Designing a minibinder for a MarR family regulator

The target is a DNA-binding transcriptional regulator of the MarR family from Allokutzneria.

Target sequence: MIMIVANSRDELVDQVLAAGRRLAAAAVALHSAVADKQGLSPVEEKALELLENSGALTPGELSRRCGLAPASITGLINRLEEKGFARRNPHPQDRRRLLVEVRRDRRQGADILLKDYLDSVAELCADYDDTTLRAIVEFTDEVARRQREAADKLAR

Starting binder: MPKDMTWEEYFEEFDKRLDRNEKILEEVAKKYGEGSPEYKRMKRFLQNLYVDYSMAYEEYEEEQ

In silico complex, binder last:
Amino acid sequence: MIMIVANSRDELVDQVLAAGRRLAAAAVALHSAVADKQGLSPVEEKALELLENSGALTPGELSRRCGLAPASITGLINRLEEKGFARRNPHPQDRRRLLVEVRRDRRQGADILLKDYLDSVAELCADYDDTTLRAIVEFTDEVARRQREAADKLAR
Amino acid sequence: MPKDMTWEEYFEEFDKRLDRNEKILEEVAKKYGEGSPEYKRMKRFLQNLYVDYSMAYEEYEEEQ
């Protein structure tokens, strides 16, 4: 443990911000490891994320949003179907209309992979009283809200 | 889209290609069975043709 020599409020706020950055970096690493265990490449994970958030998409919409060349979209769709994460649905009355959609919810699979980690965090919570846990929930929820807002502004 | 076709000619030819390959898939199913590698290969090829069709149709719609 590093002894904090000067615990001015400014230094404590800096420590909170630094801890937040470390948590964010670890979350990215964890997410990538889960995707790797599910057998997903980065582009495949991006495609599934888009489909989960947007609903069914045409191959062209998926290609554009993933930043894929049109020549690559067929292979992507094939791989996602072969892995059981997506399916293509031709329109029954129009051959020219094809939609790609998620075949199964990945969140249940991710929770299974993360069981030991989630249990470990739950055990950690036993070291804190209810007042502290409530403060952590409130702070974390508010920071998450601010992060989403900032991300939305940068995407504009 | 090929330079030497109208969109209407292109889709007419694509429809014929799909019809022929659907018939071939039926014949492969009868000859080798739907569990065969021959059937699976042909089915995947046909599924990929439908992706190509969808992409072409989106390009056509953008030009309209």

All structures and binding outcomes here are computer predictions rather than measurements.

The first mutant carries D19N, and its predicted binding is about level with the starting design's. D19, in the binder's first helix, has no lasting contact with the target, while asparagine hydrogen-bonds to the target's loop residue R96. The new bond brings no clear benefit, so the starting design remains the incumbent, the best so far.

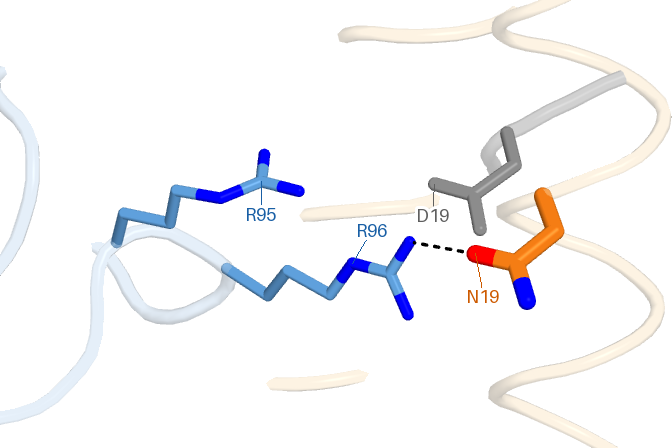
D19N near the target's R95 and R96, with the old side chain in gray, the new one in orange and target residues in blue. Only one of the repeated predictions is pictured each time, with dashes for its possible hydrogen bonds; a bond that most other predictions lack is treated as absent in the text.

With D19R, R44E, Y53V and E61R together, predicted affinity falls sharply. The mutant cannot be placed reliably on the target, so its contacts are unknown. In the incumbent, the binder's Y53 rests against target R96 and its E61 forms a salt bridge with target R97. Adding arginines near that positive loop could cause repulsion, but no single replacement can be blamed.

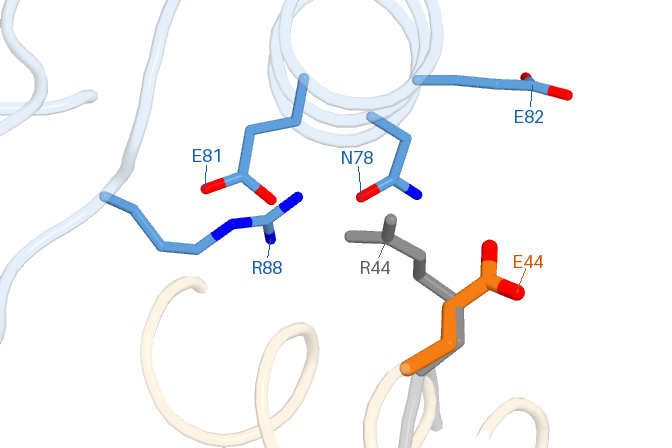
R44E with the target's N78, E81, E82 and R88.

Combining F11L, V51T and M55F makes predicted binding stronger, and this mutant becomes the incumbent. In the binder's second helix, F55 keeps methionine's contacts with target P59, G60, P70 and I73 and also reaches S63. A flat ring plausibly suits this largely nonpolar patch. T51 gives up valine's contacts with target T74, I77 and L98, but stays against P59 and hydrogen-bonds to R88. Position 11 has no steady contact in either form. The set wins despite lost contacts at the binder's E58 and E62, and the credit cannot be divided.

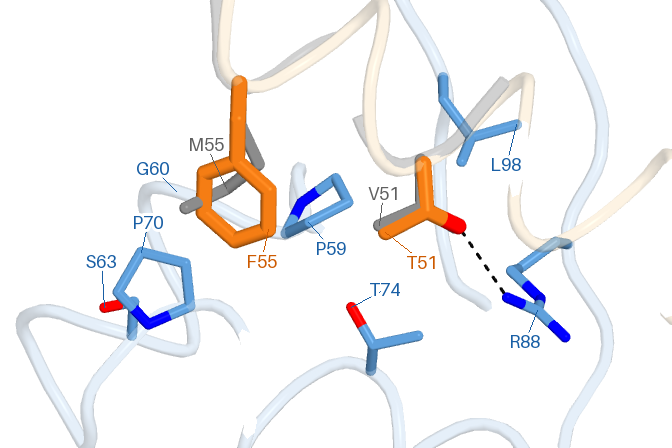
M55F and V51T among the target's P59, G60, S63, P70, T74, R88 and L98.

Q47M, Y50H, A56V and E62A together come out ahead in the prediction, and all are carried forward. M47 trades glutamine's hydrogen bond to the target's R88 backbone for nonpolar contact with L98, while still lying along R88. Where Y50 leaned on target P90, R95 and L98, histidine keeps L98 and hydrogen-bonds to the backbone of R95 and R96, which may steady that loop. V56 and A62 have no stable contacts. The binder's first helix also engages target R96, through a salt bridge from D15 and contact from L18.

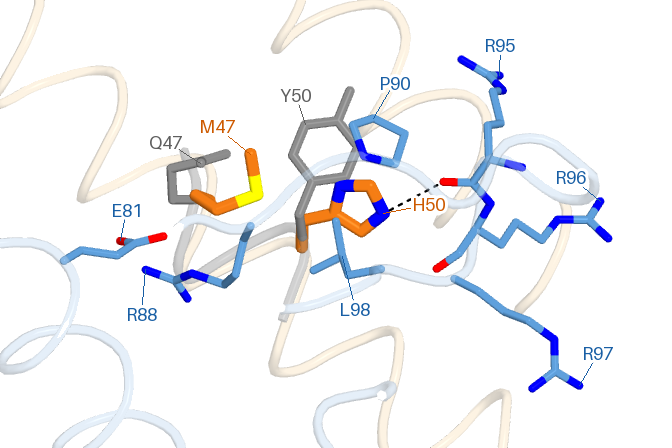
Y50H and Q47M beside the target's R88, P90, R95, R96 and L98.

R44M, made alone, ranks lower for predicted binding and is dropped. In the incumbent, R44 lies against the target's N78 and E82 and forms a salt bridge with E82. Methionine touches both residues but has no charge, which suggests that the ion pair matters beyond simply filling the space.

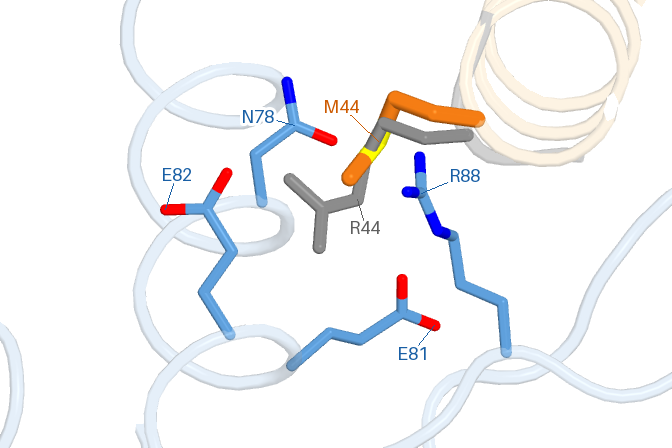
R44M facing the target's N78, E81, E82 and R88.

R44Y leaves predicted binding much weaker. Tyrosine retains contact with target N78 but loses E82 altogether. Its larger penalty fits the idea that this position needs both flexible reach and positive charge, so arginine stays.

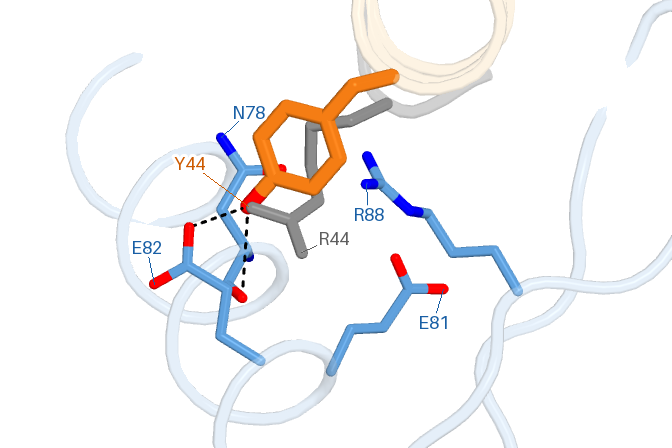
R44Y alongside the target's N78, E81, E82 and R88.

With Y10F, predicted affinity rises, giving a new incumbent. Neither ring at this first-helix position makes steady contact with the target. The binder's E58 regains a hydrogen bond to the backbone of target G60, but the contacts do not explain how removing a hydroxyl produces that. A subtle change in the binder's own packing is one possibility.

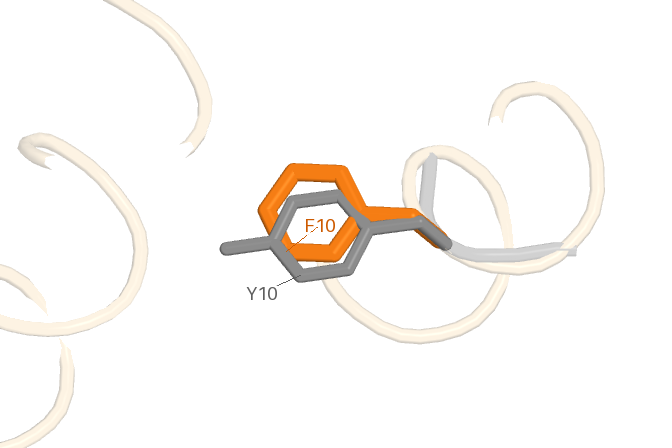
Y10F, with no target residue close enough to be drawn.

The mutant bearing L11I, S54A, F55E and E58Q comes out behind in the prediction. Position 11, which by now touches target R96, keeps that contact, and position 54 stays marginal. E55 hydrogen-bonds to the target's G60 backbone but leaves P70 and I73, while Q58 keeps its bond to target T58 and loses the one to G60. Putting a carboxylate in place of a ring on a nonpolar patch is a likely cost.

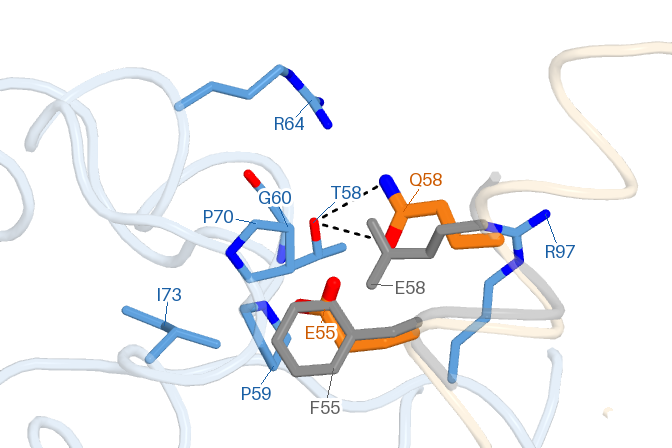
F55E and E58Q near the target's T58, P59, G60, P70 and I73.

Predicted affinity drops steeply with R44Y, M47N and S54N. Y44 hydrogen-bonds to target N78 but again lacks the E82 salt bridge, and the shorter N47 no longer reaches L98. N54 adds a bond to the L98 backbone without rescuing the mutant. Since R44Y alone was very costly earlier, this result says little about the other two replacements.

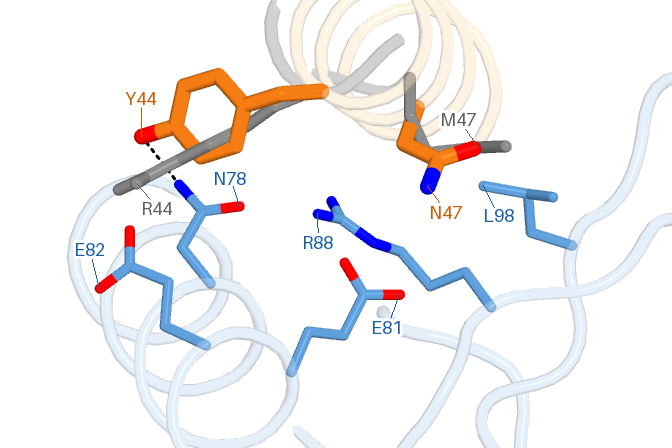
R44Y and M47N with the target's N78, E82, R88 and L98.

L18Y gives weaker predicted binding. Leucine in the first helix lies against both R95 and R96 of the target, whereas tyrosine touches only R95, and the binder's H50 loses its bond to the R96 backbone. The larger ring seems to disturb the fit around the loop, and extra contacts from the binder's N48 and T51 do not compensate.

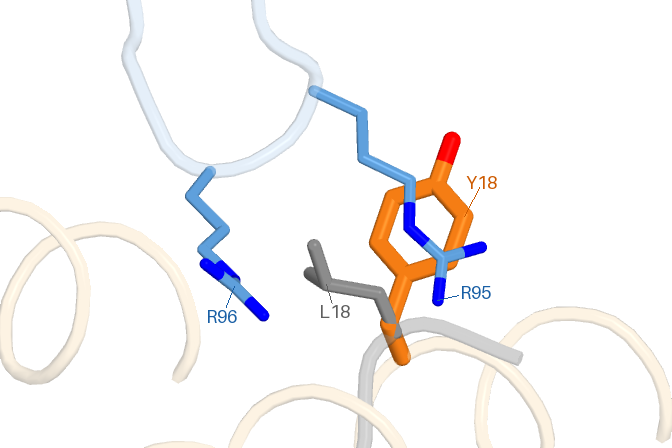
L18Y next to the target's R95 and R96.

L11F, H50R and T51V together rank far lower in the prediction. F11 still touches target R96, and V51 exchanges threonine's hydrogen bond to R88 for contact with L98. R50 keeps the bond to the target's R95 backbone, loses the one to R96, and brings its positive charge close to R95. The binder's F14 and L18 also come away from R96. Repulsion and a loosened hold on the loop are plausible causes.

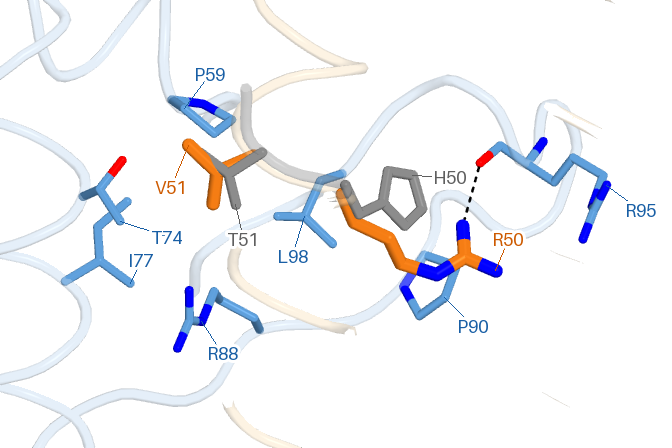
H50R and T51V among the target's P59, R88, P90, R95 and L98.

The combination of L18F, N48S and F55W is predicted to bind much more weakly. Like tyrosine, F18 loses target R96, and the H50 bond to that residue disappears again. Serine at binder position 48 keeps the hydrogen bond to target N78 but lacks asparagine's reach to R88 and T74. W55 touches target P70, A71 and I73 while leaving P59 and G60, perhaps because it is too large to sit as phenylalanine does.

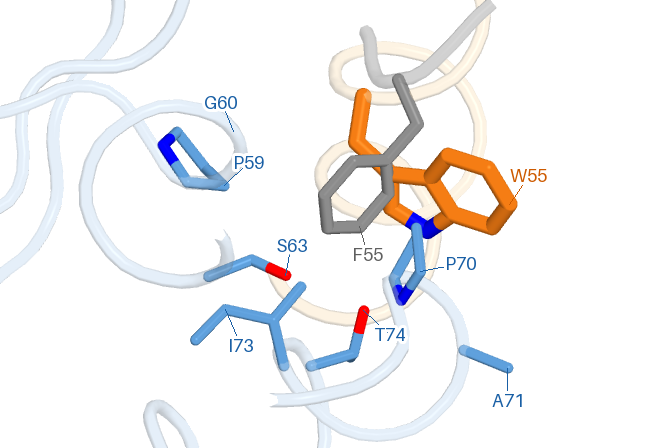
F55W by the target's P59, G60, P70, A71 and I73.

L18K, N48D and T51I come out far behind in the prediction, with no trustworthy bound arrangement to inspect. Chemistry offers only possibilities: lysine puts positive charge where leucine met the target's arginines, aspartate lacks asparagine's hydrogen-bond donor, and isoleucine lacks the hydroxyl that engaged target R88.

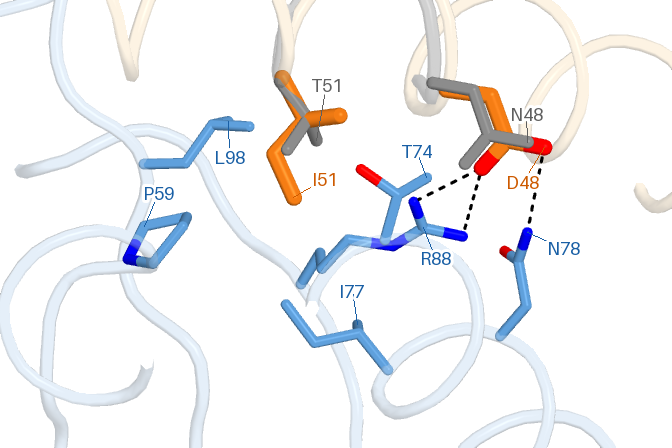
T51I and N48D with the target's P59, T74, N78 and R88.

For F14W, F55I and E58S, predicted affinity falls a long way. W14 loses phenylalanine's contact with target R96. I55 still meets target P59, P70 and I73 but misses G60, and the short S58 only grazes G60, without glutamate's hydrogen bonds to it and to T58. The binder's Y57 also loses its bond to target D94, so the damage appears to be spread across the interface.

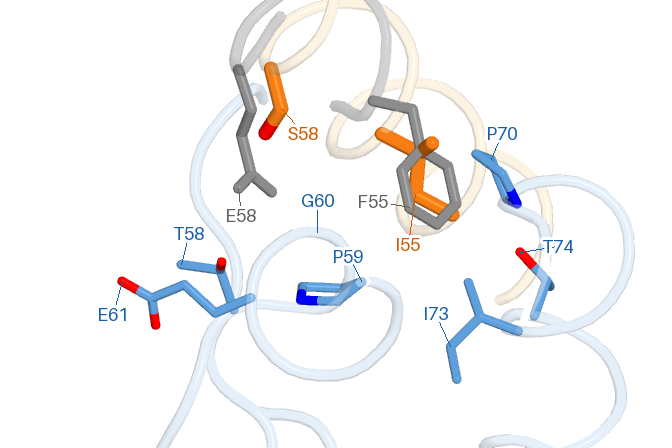
F55I and E58S near the target's T58, P59, G60, P70 and I73.

L11I, F14Y and E22R leave predicted binding essentially unchanged, and the incumbent stays. I11 and Y14 both remain against target R96, and tyrosine adds a hydrogen bond to its backbone. R22 gives up only a faint contact with target R95. Meanwhile the binder's L18 and H50 lose their contacts with R96, so gains and losses may cancel.

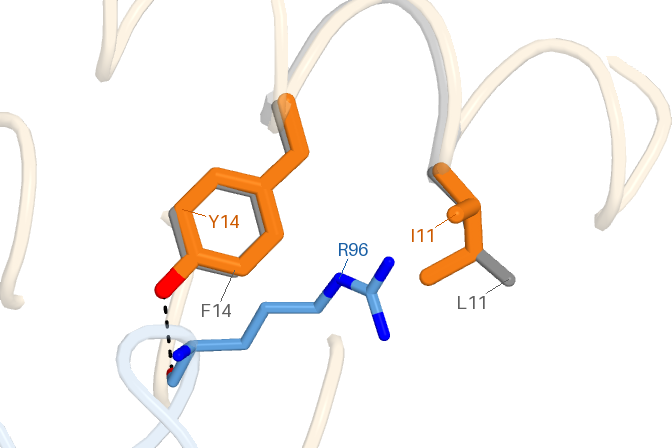
F14Y and L11I around the target's R96.

A mutant with D19Y, M47W and E61Q ranks much lower for predicted binding. In the incumbent, D19 forms a salt bridge with target R95, which tyrosine cannot make. Q61 loses a slight contact with target R97. W47 keeps target R88 and L98 and extends to N89 and P90, so a broader contact surface does not ensure a better prediction.

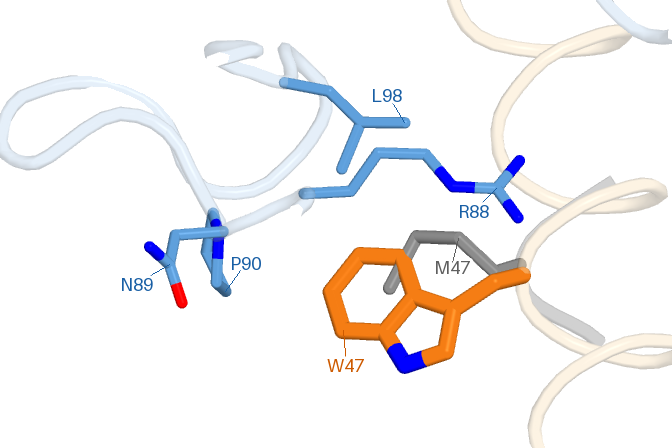
M47W against the target's R88, N89, P90 and L98.

Predicted binding is far weaker with F14W, R44Q, H50E and F55W. W14 does touch target R96 here, but Q44 reaches only N78, forfeiting the E82 salt bridge. E50 loses histidine's bonds to the target's loop backbone, and W55 keeps just G60 and P70 of the nonpolar patch. Any of these losses could contribute.

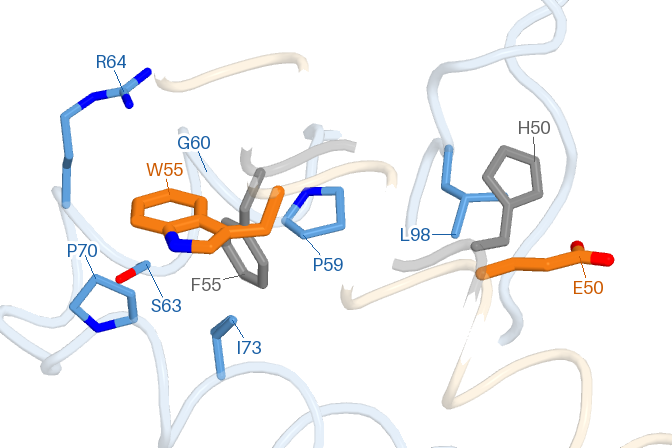
F55W and H50E with the target's P59, G60, P70, I73 and L98.

D19E, H50D, S54G and F55N also come out well behind in the prediction, and the binder shifts on the target. Neither E19 nor D50 holds a steady contact, although both are acidic and the target's loop is basic, so charge alone seems insufficient. G54 only brushes target R96, and N55 leaves the nonpolar patch to hydrogen-bond with target T74.

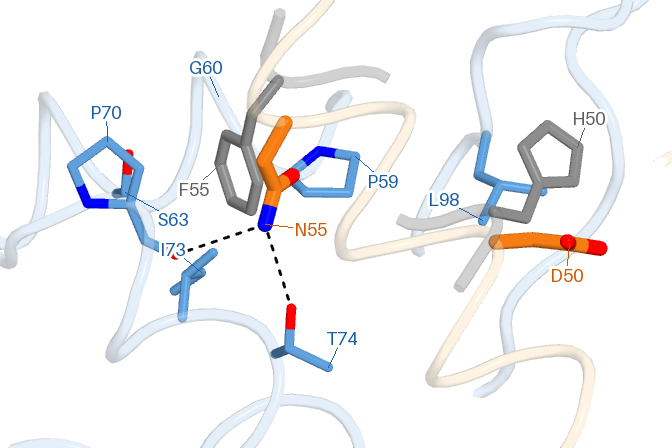
F55N and H50D near the target's P59, G60, P70, I73, T74 and L98.

With F14L, F55M and E58Q, predicted affinity is much lower. L14 no longer reaches target R96, and the binder's H50 loses its bond there too. M55 touches the same target residues as phenylalanine, while Q58 bonds to the target's G60 backbone but lets go of T58. The weakened hold on R96 and T58 may contribute, though no replacement is isolated.

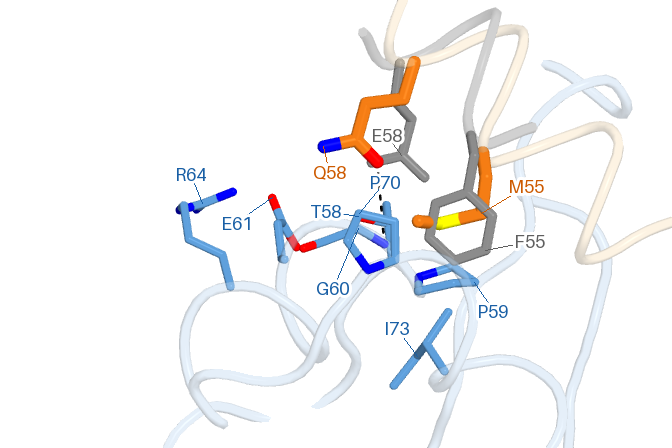
F55M and E58Q beside the target's T58, P59, G60, P70 and I73.

The best design overall is the incumbent established by Y10F, which also carries F11L, Q47M, Y50H, V51T, M55F, A56V and E62A. Its predicted binding is far stronger than the starting design's, and its interface is modelled with confidence.

Final binder: MPKDMTWEEFLEEFDKRLDRNEKILEEVAKKYGEGSPEYKRMKRFLMNLHTDYSFVYEEYEAEQ

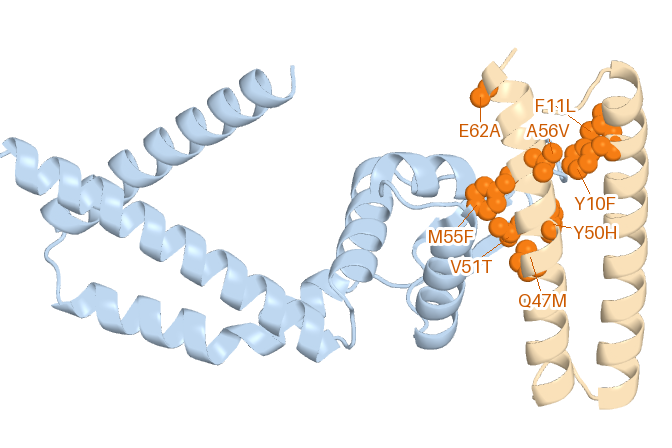
The whole final complex, with the target in pale blue, the binder in pale orange and side chains that differ from the start as orange spheres.

The predictions favor a second helix with arginine at 44 to pair with target E82, a flexible nonpolar residue at 47 against R88 and L98, and modest polar side chains, N48 and T51, that hydrogen-bond to N78 or R88. They favor phenylalanine at 55 over the target's P59, G60, P70 and I73, and glutamate at 58 to bond with T58 and G60. For the target's loop from D94 to R97, they favor histidine at 50 bonding to the backbone, tyrosine at 57 bonding to D94, nonpolar L11, F14 and L18 around R96, and acidic D15 and D19 to meet the arginines. Away from the interface, phenylalanine is preferred to tyrosine at 10.

The clearest things to avoid are losing the positive charge at 44 and putting a bulky ring at 18. Positive charge near the target's arginine loop, acids at 50, and polar or oversized residues at 55 also appear unfavorable, though that evidence comes from mutants with several replacements at once.